# Nanobody variants against 5-hydroxyisourate hydrolase

The target was 5-hydroxyisourate hydrolase from Actinomycetota.

Target sequence: MSKLSTHILNTSNGLPAAGVKVTYRANGVIVASALTNSDGRVENLLNGAALTTGKHTLTFEVSGYFAAQEQESFFSDINVDFLVNDLNRNYHVPLLLSPFSFTTYRGS

Starting nanobody, numbered sequentially along the chain: QLQLVESGGGLVQAGGSMRLSCAASGTLDIQMLGWHRQAPGKQRELVAKITLATIDADDSVKGRFTISRDNTKNTVYLQMNSLKVEDTAVYYCAAVDLDDLSKWYWGQGTQVTVSS

Co-folded model of the target and the binder:
């Protein structure tokens, strides 16, 4: 079974970003929501669903995370749209996160 | 396996300048790369970082230290200007594995000593 995962690193302090709510949508339909664990990960956002082709979205709700750290942040939510064309692989979408910038990419 | 080798440290007078280099061996996709320092009796702290999209420095060195990179040489630089005695530390180059953000690679460190 394929997996869809993420990992969030707070690059302002070098620590995993725990407790960030991540919502996964496949072709506009919510499949799952989860909080990142103590290592800053959600291990599988498919939640038993089969992977489908098309447009997929991860929404990272980062404002609450930064507010809990008493940090000002430019972002409220970060939305990452990506395409799935290969159903026979895992997808990993990491987030390098700071209060005023982020970087994401297709990981391994 | 990624290996990081720092160079360029040494003794410098307060107010002077110094440039550190960090050469990465192996094939690297662009990583979050940074410089950390550890003064005697203190914990290691982040000084400056560079990613694909951002360059940033800690408030204590902002305006004085500049991080840059040359991807054709797999090398990251730290230009240190207006050095203070408080900048005396071992400086470490570090990189985060983009395939596993919990994995960090560290260089051996290079000593920077700022005399008054």
């Amino acid at each position: 079974m394929s997996k869809l995962s993420t990992h969030i690193l707070n690059t302002s302090n070098g620590l995993p970003a725990a407790g960030v709510k991540v919502t996964y949508r496949a072709n506009g339909v919510i499949v799952a929501s989860a909080l990142t664990n103590s290592d800053g990960r959600v291990e599988n956002l498919l939640n038993g669903a089969a992977l489908t082709t098309g447009k997929h979205t991860l929404t990272f709700e980062v404002s609450g995370y930064f507010a809990a750290q008493e940090q000002e942040s430019f972002f409220s939510d970060i939305n990452v749209d990506f395409l799935v064309n290969d159903l026979n692989r895992n997808y990993h979408v990491p987030l390098l996160l700071s209060p005023f910038s982020f970087t994401t990419y297709r990981g391994s | 396996q990624l290996q990081l080798v720092e160079s360029g440290g040494g003794l410098v007078q307060a107010g002077g300048s110094m440039r550190l280099s960090c050469a990465a061996s192996g094939t690297l996709d662009i990583q979050m790369l940074g410089w950390h320092r550890q003064a005697p009796g203190k914990q290691r702290e982040l000084v400056a970082k560079i990613t694909l999209a951002t360059i940033d420095a800690d408030d204590s060195v902002k305006g004085r230290f500049t991080i840059s990179r040359d991807n054709t040489k797999n090398t990251v630089y730290l230009q240190m200007n207006s050095l203070k005695v408080e900048d005396t530390a071992v400086y470490y180059c570090a990189a985060v594995d983009l395939d596993d953000l919990s994995k960090w690679y560290w260089g051996q460190g290079t000593q920077v000593t700022v005399s008054s």

All structures and outcomes described here were predicted by a structural model, and none was verified by measurement.

## CDR2 and CDR3

The first variant carried Ala57→Tyr in the binder's CDR2. For binding to the target, this substitution was predicted to be detrimental. It exchanged a methyl group for a large phenolic ring, but neither the starting nanobody nor the variant could be placed reliably on the target, so no contact explained the decline. The starting sequence remained the working design.

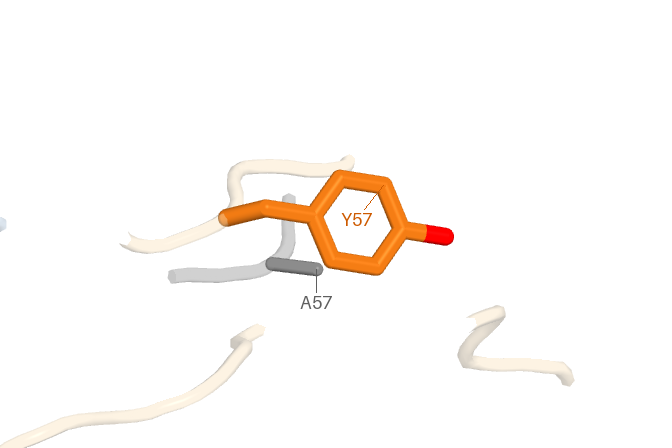
Ala57→Tyr, with the old side chain in gray and the new one in orange; target residues, blue in the close-ups, were too distant to be drawn here. Each close-up shows one of several predicted models, with close polar atoms joined by dashes; the text goes by what most predictions agree on, which may be fewer bonds.

Due to Asp99→Trp in CDR3, the modelled interaction was undermined. A short acidic side chain gave way to a bulky indole. With the binding geometry uncertain both before and after, the loss of charge could not be separated from the gain in size. Asp99 was retained.

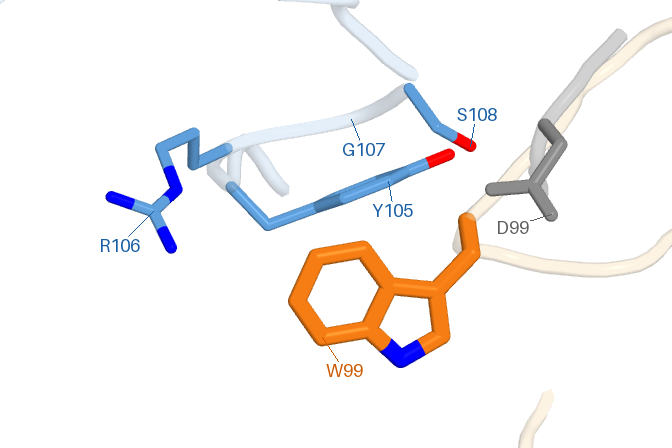
Asp99→Trp, with target residues Tyr105, Arg106, Gly107 and Ser108.

In silico, the affinity of the Leu101→Ala variant declined relative to the working design. Trimming this CDR3 leucine removed most of its nonpolar surface, which might otherwise have been buried against the target. That reading was tentative, since neither version docked convincingly. The substitution was dropped.

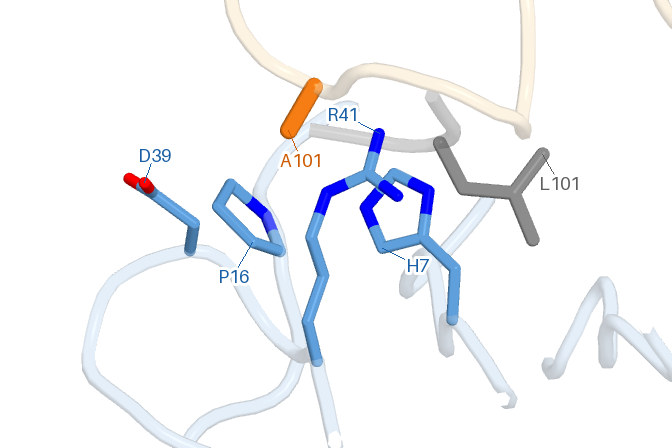
Leu101→Ala, with the old binder laid onto the new pose beside target His7, Pro16, Asp39 and Arg41.

Leu101→Asn together with Ser102→Asp was predicted, relative to the working design, to be detrimental to binding. The pair made this stretch of CDR3 more polar and more acidic, and again no trustworthy pose emerged. Both variants lacking Leu101 had fared worse, which was consistent with a need for a sizeable hydrophobic residue there, although Asp102 may have contributed in this case. Neither substitution was kept.

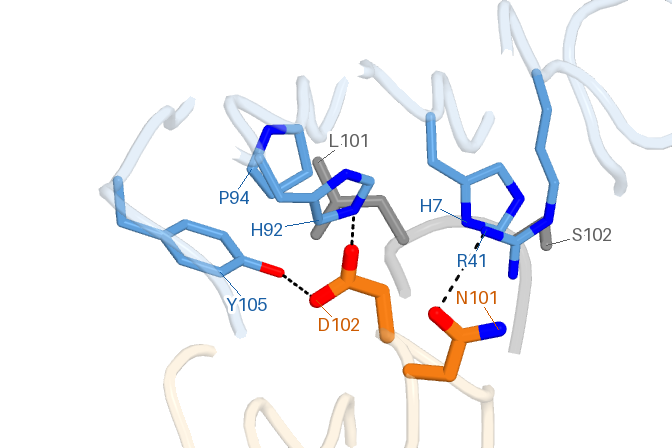
Leu101→Asn and Ser102→Asp, with the old binder laid onto the new pose near target His7, Arg41, His92, Pro94 and Tyr105.

## Position 32 in CDR1

Predicted affinity for the target after Met32→Thr in CDR1 and Leu98→Val in CDR3 was reduced. Both substitutions installed shorter, β-branched side chains with less reach and less nonpolar surface. The complex remained too poorly defined to show which of them mattered, and the starting sequence stayed in place.

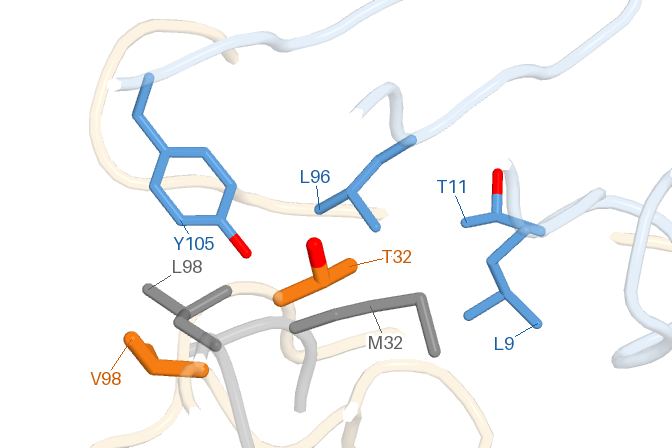
Leu98→Val and Met32→Thr, with target Leu9, Thr11, Leu96 and Tyr105.

For binding to the target, Met32→Phe alone was computed to be beneficial. Where the methionine design had lacked a dependable pose, this variant adopted one, with the Phe32 ring resting against target Thr11 and Gly14. A flat, rigid ring can cover a threonine methyl group and the exposed backbone of a glycine, and it may have offered a better-defined packing surface than flexible methionine. The variant became the working design.

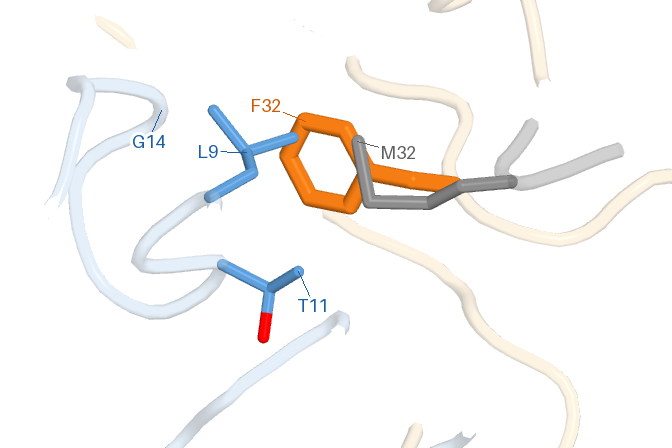
Met32→Phe, with target Leu9, Thr11 and Gly14.

## CDR2 and CDR3 along the target's strands and loops

Due to Leu52→Phe in CDR2 and Ser102→Arg in CDR3, the predicted interaction was severely undermined. In the working design, Leu52 had only grazed target Thr103, while Ser102 had lain at the edge of target His7, Asp39 and Arg41. With both side chains enlarged, the nanobody no longer had a well-defined position. This variant alone could not apportion the damage, and it was discarded.

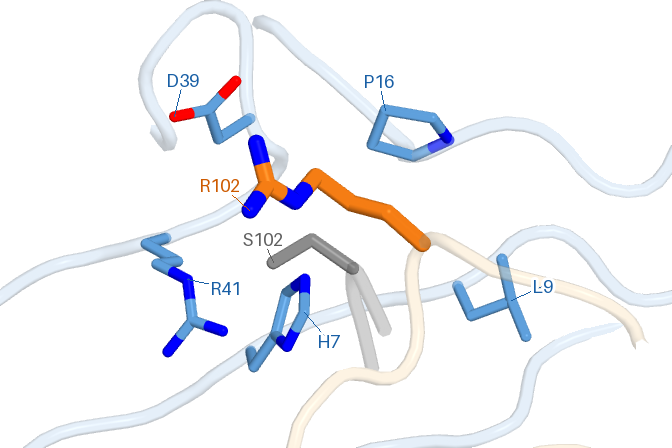
Ser102→Arg from the double substitution, with target His7, Leu9, Pro16, Asp39 and Arg41.

In silico, affinity with Ser102→Arg alone fell far below that of the working design. The light contacts of serine gave way to an uncertain pose, so this substitution was enough to do the harm without Phe52. Arginine might in principle have paired with target Asp39, but the same patch held His7 and the positively charged Arg41. Crowding or charge repulsion was therefore a plausible cause. Ser102 was retained.

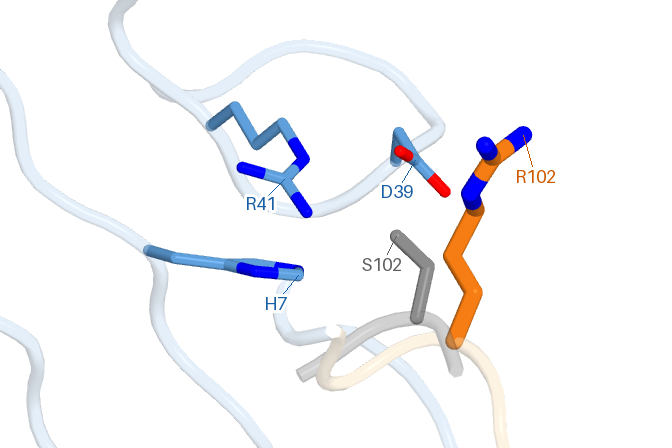
Ser102→Arg alone, with target His7, Asp39 and Arg41.

Lys49→Trp in CDR2 was predicted to be strongly detrimental to binding relative to the working design. Lys49 had lain against the target's loop residues Thr11 and Ser12, whereas the tryptophan variant could not be positioned with any certainty. Lysine can bend along a surface, and a rigid indole may not have fitted among the neighbours it had in this design. The working design kept Lys49.

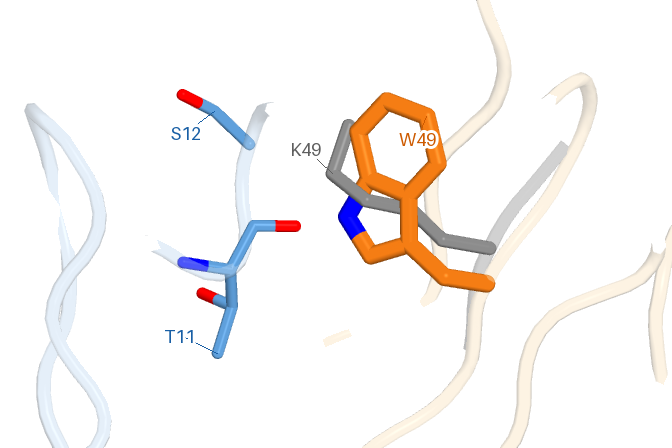
Lys49→Trp, with target Thr11 and Ser12.

Computed affinity after Ala53→His in CDR2 and Val96→Tyr in CDR3 was greatly reduced. Ala53 had just brushed target Ser101, and Val96 had made a nonpolar contact with target Leu9. Both replacements were much larger, and no credible pose survived. Tyrosine may have overfilled the space beside Leu9, but the histidine could equally have been responsible. Both were dropped.

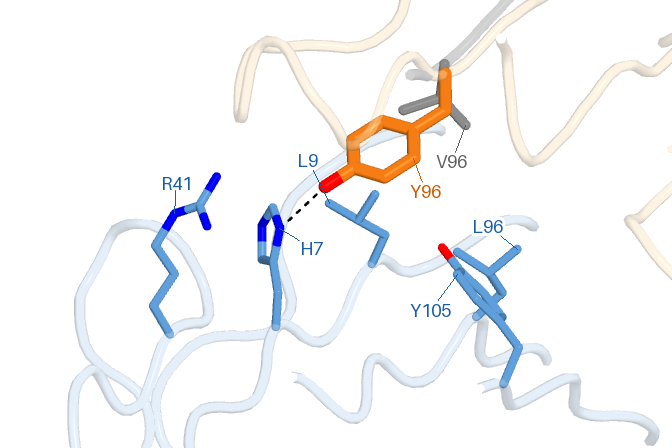
Val96→Tyr, with target His7, Leu9, Arg41, Leu96 and Tyr105.

The next variant combined Lys49→Trp with Thr51→Val, both in CDR2. For binding to the target, the pair was predicted to be highly beneficial. Previously Lys49 had contacted target Thr11 and Ser12, and Thr51 had also leaned on Thr11. Now the nanobody shifted, leaving Trp49 in marginal contact with target Ser101 and Val51 seated against target Thr103, both strand residues.

The shift reached well beyond CDR2. Binder Phe32 gained contact with target Leu96, and the framework engaged target Thr11, with His36 hydrogen-bonding to its backbone and Leu46 packing against it. A backbone hydrogen bond from binder Leu101 to target His7 was lost.

Because Trp49 had fared so poorly alongside Thr51, the valine evidently made the difference in that setting. Valine has nearly the shape of threonine, with a methyl in place of the hydroxyl, and may have been easier to bury against the strand. It was not tested without Trp49, so the tryptophan's own contribution stayed unknown. Both substitutions entered the working design.

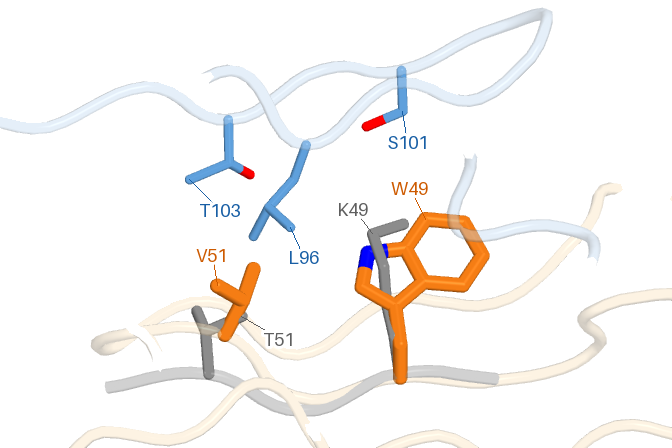
Lys49→Trp and Thr51→Val, with the old binder laid onto the new pose beside target Leu96, Ser101 and Thr103.

## Around target Leu96 and Thr103

Due to Phe32→Gln in CDR1 and Asp99→Thr in CDR3, the modelled interaction was badly undermined. Phe32 had spanned target Thr11 and Leu96, while Asp99 had only just reached target Ser108. After the change, the binding geometry was unresolved. Replacing a ring with a polar amide beside a leucine was a likely cost, though the loss of the aspartate could not be excluded as a cause. The working design was unchanged.

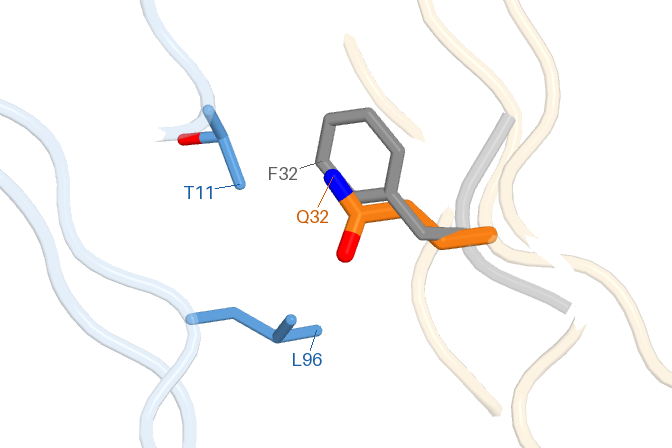
Phe32→Gln, with target Thr11 and Leu96.

In silico, the variant carrying Val51→Leu and Asp99→Ala declined steeply in affinity relative to the working design. The packing of Val51 against target Thr103 and the faint contact of Asp99 with target Ser108 gave way to an unreliable pose. Leucine is longer than valine and branches farther out, so it may have fitted the strand poorly. However, every variant that replaced Asp99 had also done worse, leaving either explanation open. Neither substitution was carried forward.

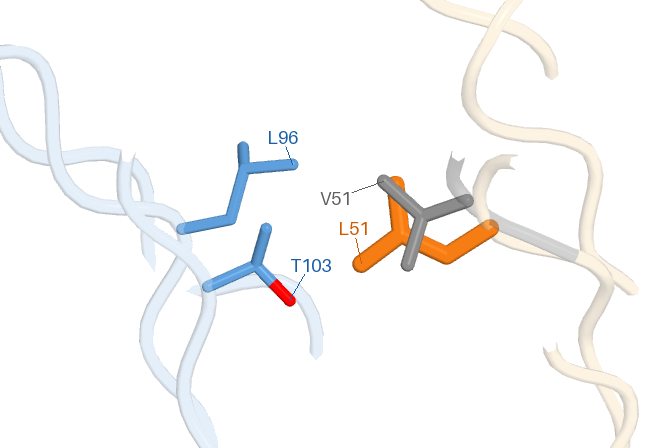
Val51→Leu, with target Leu96 and Thr103.

Gln31→Tyr in CDR1 with Val51→Ile in CDR2 was expected, relative to the working design, to be detrimental to binding. Position 31 made no persistent contact with the target as either residue. Ile51 kept the contact with target Thr103 and extended to Leu96, yet the added reach brought no net benefit. The extra carbon may have crowded the site, or the tyrosine may have disturbed CDR1; the contacts did not settle the matter. The variant was set aside.

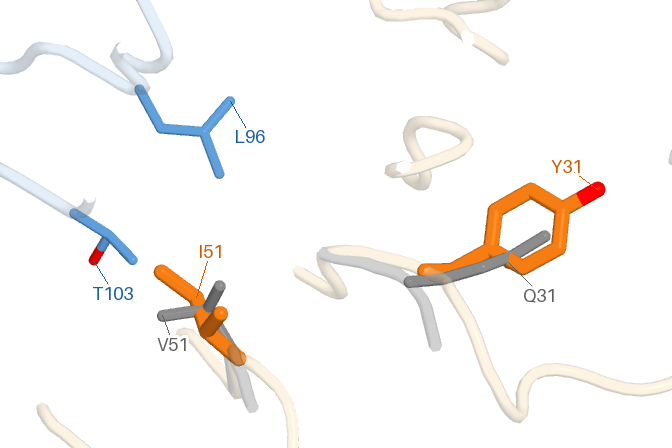
Val51→Ile and Gln31→Tyr, with target Leu96 and Thr103.

## Loop positions outside the contact surface

Predicted affinity for the target after Ile30→Asn in CDR1 was improved. Neither isoleucine nor asparagine held a lasting contact with the target, but elsewhere binder Leu52 came to rest against target Tyr105. The effect thus appeared indirect: a small polar residue may have suited this loop position better and allowed the neighbouring loops to adjust. Asn30 joined the working design.

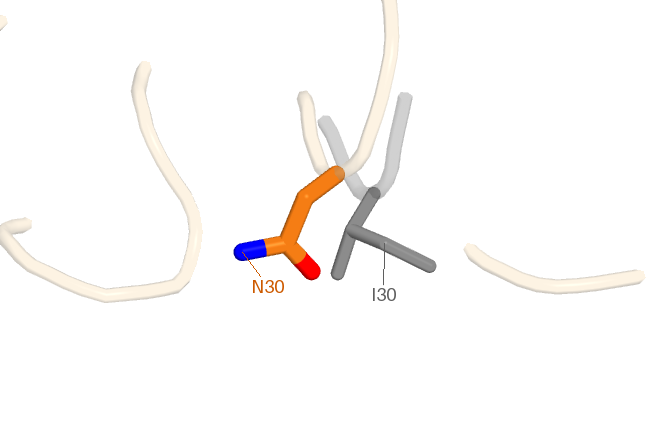
Ile30→Asn, with no target residue near enough to be drawn.

For binding to the target, Gln31→His in CDR1 combined with Ala53→Gly in CDR2 was computed to be beneficial. Neither position engaged the target consistently before or after, so the contacts did not explain the gain. Glycine permits backbone angles that alanine disfavors and might have eased the CDR2 turn, but neither substitution was tested alone. Both were carried forward.

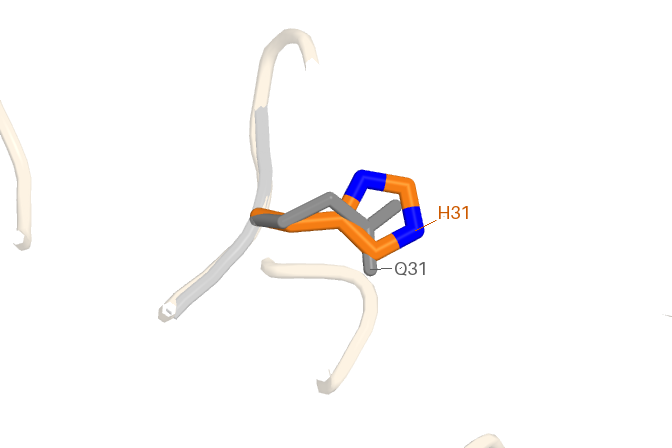
Gln31→His, with no target residue within drawing distance.

## Around target Leu9, Thr11 and Leu96

Due to Val51→Ile in CDR2 and Trp104→Phe in CDR3, the predicted interaction was undermined. Ile51 again reached target Leu96 in addition to Thr103. Trp104 had covered target Leu9, Thr11 and Gly14, whereas the smaller phenylalanine kept Leu9 and Gly14 but lost Thr11. The reduced coverage was a reasonable explanation, although isoleucine had now appeared in two unfavorable pairs and could have shared the blame. Val51 and Trp104 were retained.

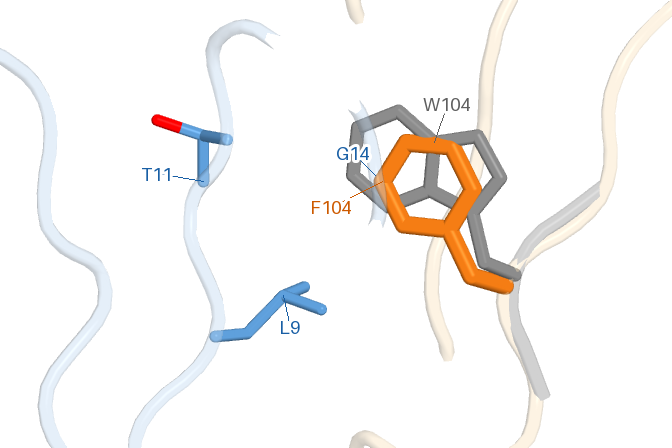
Trp104→Phe, with target Leu9, Thr11 and Gly14.

## The whole interface

The best design overall carried Ile30→Asn, Gln31→His, Met32→Phe, Lys49→Trp, Thr51→Val and Ala53→Gly. Its predicted binding was far better than that of the starting nanobody, and its interface was modelled with confidence.

Final sequence: QLQLVESGGGLVQAGGSMRLSCAASGTLDNHFLGWHRQAPGKQRELVAWIVLGTIDADDSVKGRFTISRDNTKNTVYLQMNSLKVEDTAVYYCAAVDLDDLSKWYWGQGTQVTVSS

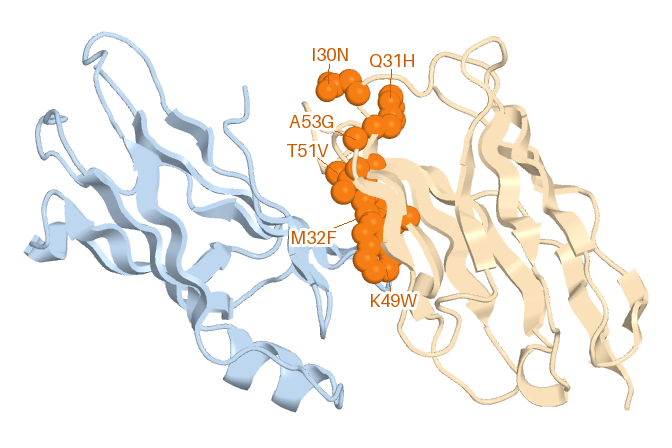
The final complex, with the target in pale blue, the binder in pale orange and the side chains that differ from the start as orange spheres.

The predictions favored a binder that covered the target's strand residues Leu9 and Leu96, and the loop around Thr11, with well-fitted hydrophobic side chains. Aromatic rings suited binder position 32, where phenylalanine spanned target Thr11 and Leu96, and position 104, where tryptophan lay across Leu9, Thr11 and Gly14. Aliphatic binder residues filled in around them: Val96 against target Leu9, Leu101 against His7, Leu9 and Leu96, Val51 against Thr103, and Leu52 and Leu98 against Tyr105. The framework also took part, with Leu46 on target Thr11, His36 on Ser12 and Trp106 on Asn13.

Polar contacts completed the modelled interface. Binder His36 hydrogen-bonded to the backbone of target Thr11, the backbone of binder Leu98 to target Tyr105, and binder Asp99 to target Ser108, while binder Asp100 formed a salt bridge with target Arg41. Positions 36, 46, 100 and 106 were never varied, so their value was inferred from the structure alone. Away from the contacts, the predictions favored Asn30 and the pairing of His31 with Gly53.

The predictions disfavored arginine at binder position 102, a smaller or polar residue at 101, replacement of Asp99, and Trp49 unaccompanied by Val51. On the weaker evidence of paired substitutions, they also argued against polar residues at 32, extra bulk at 53 and 96, a smaller ring at 104, and anything larger than valine at 51.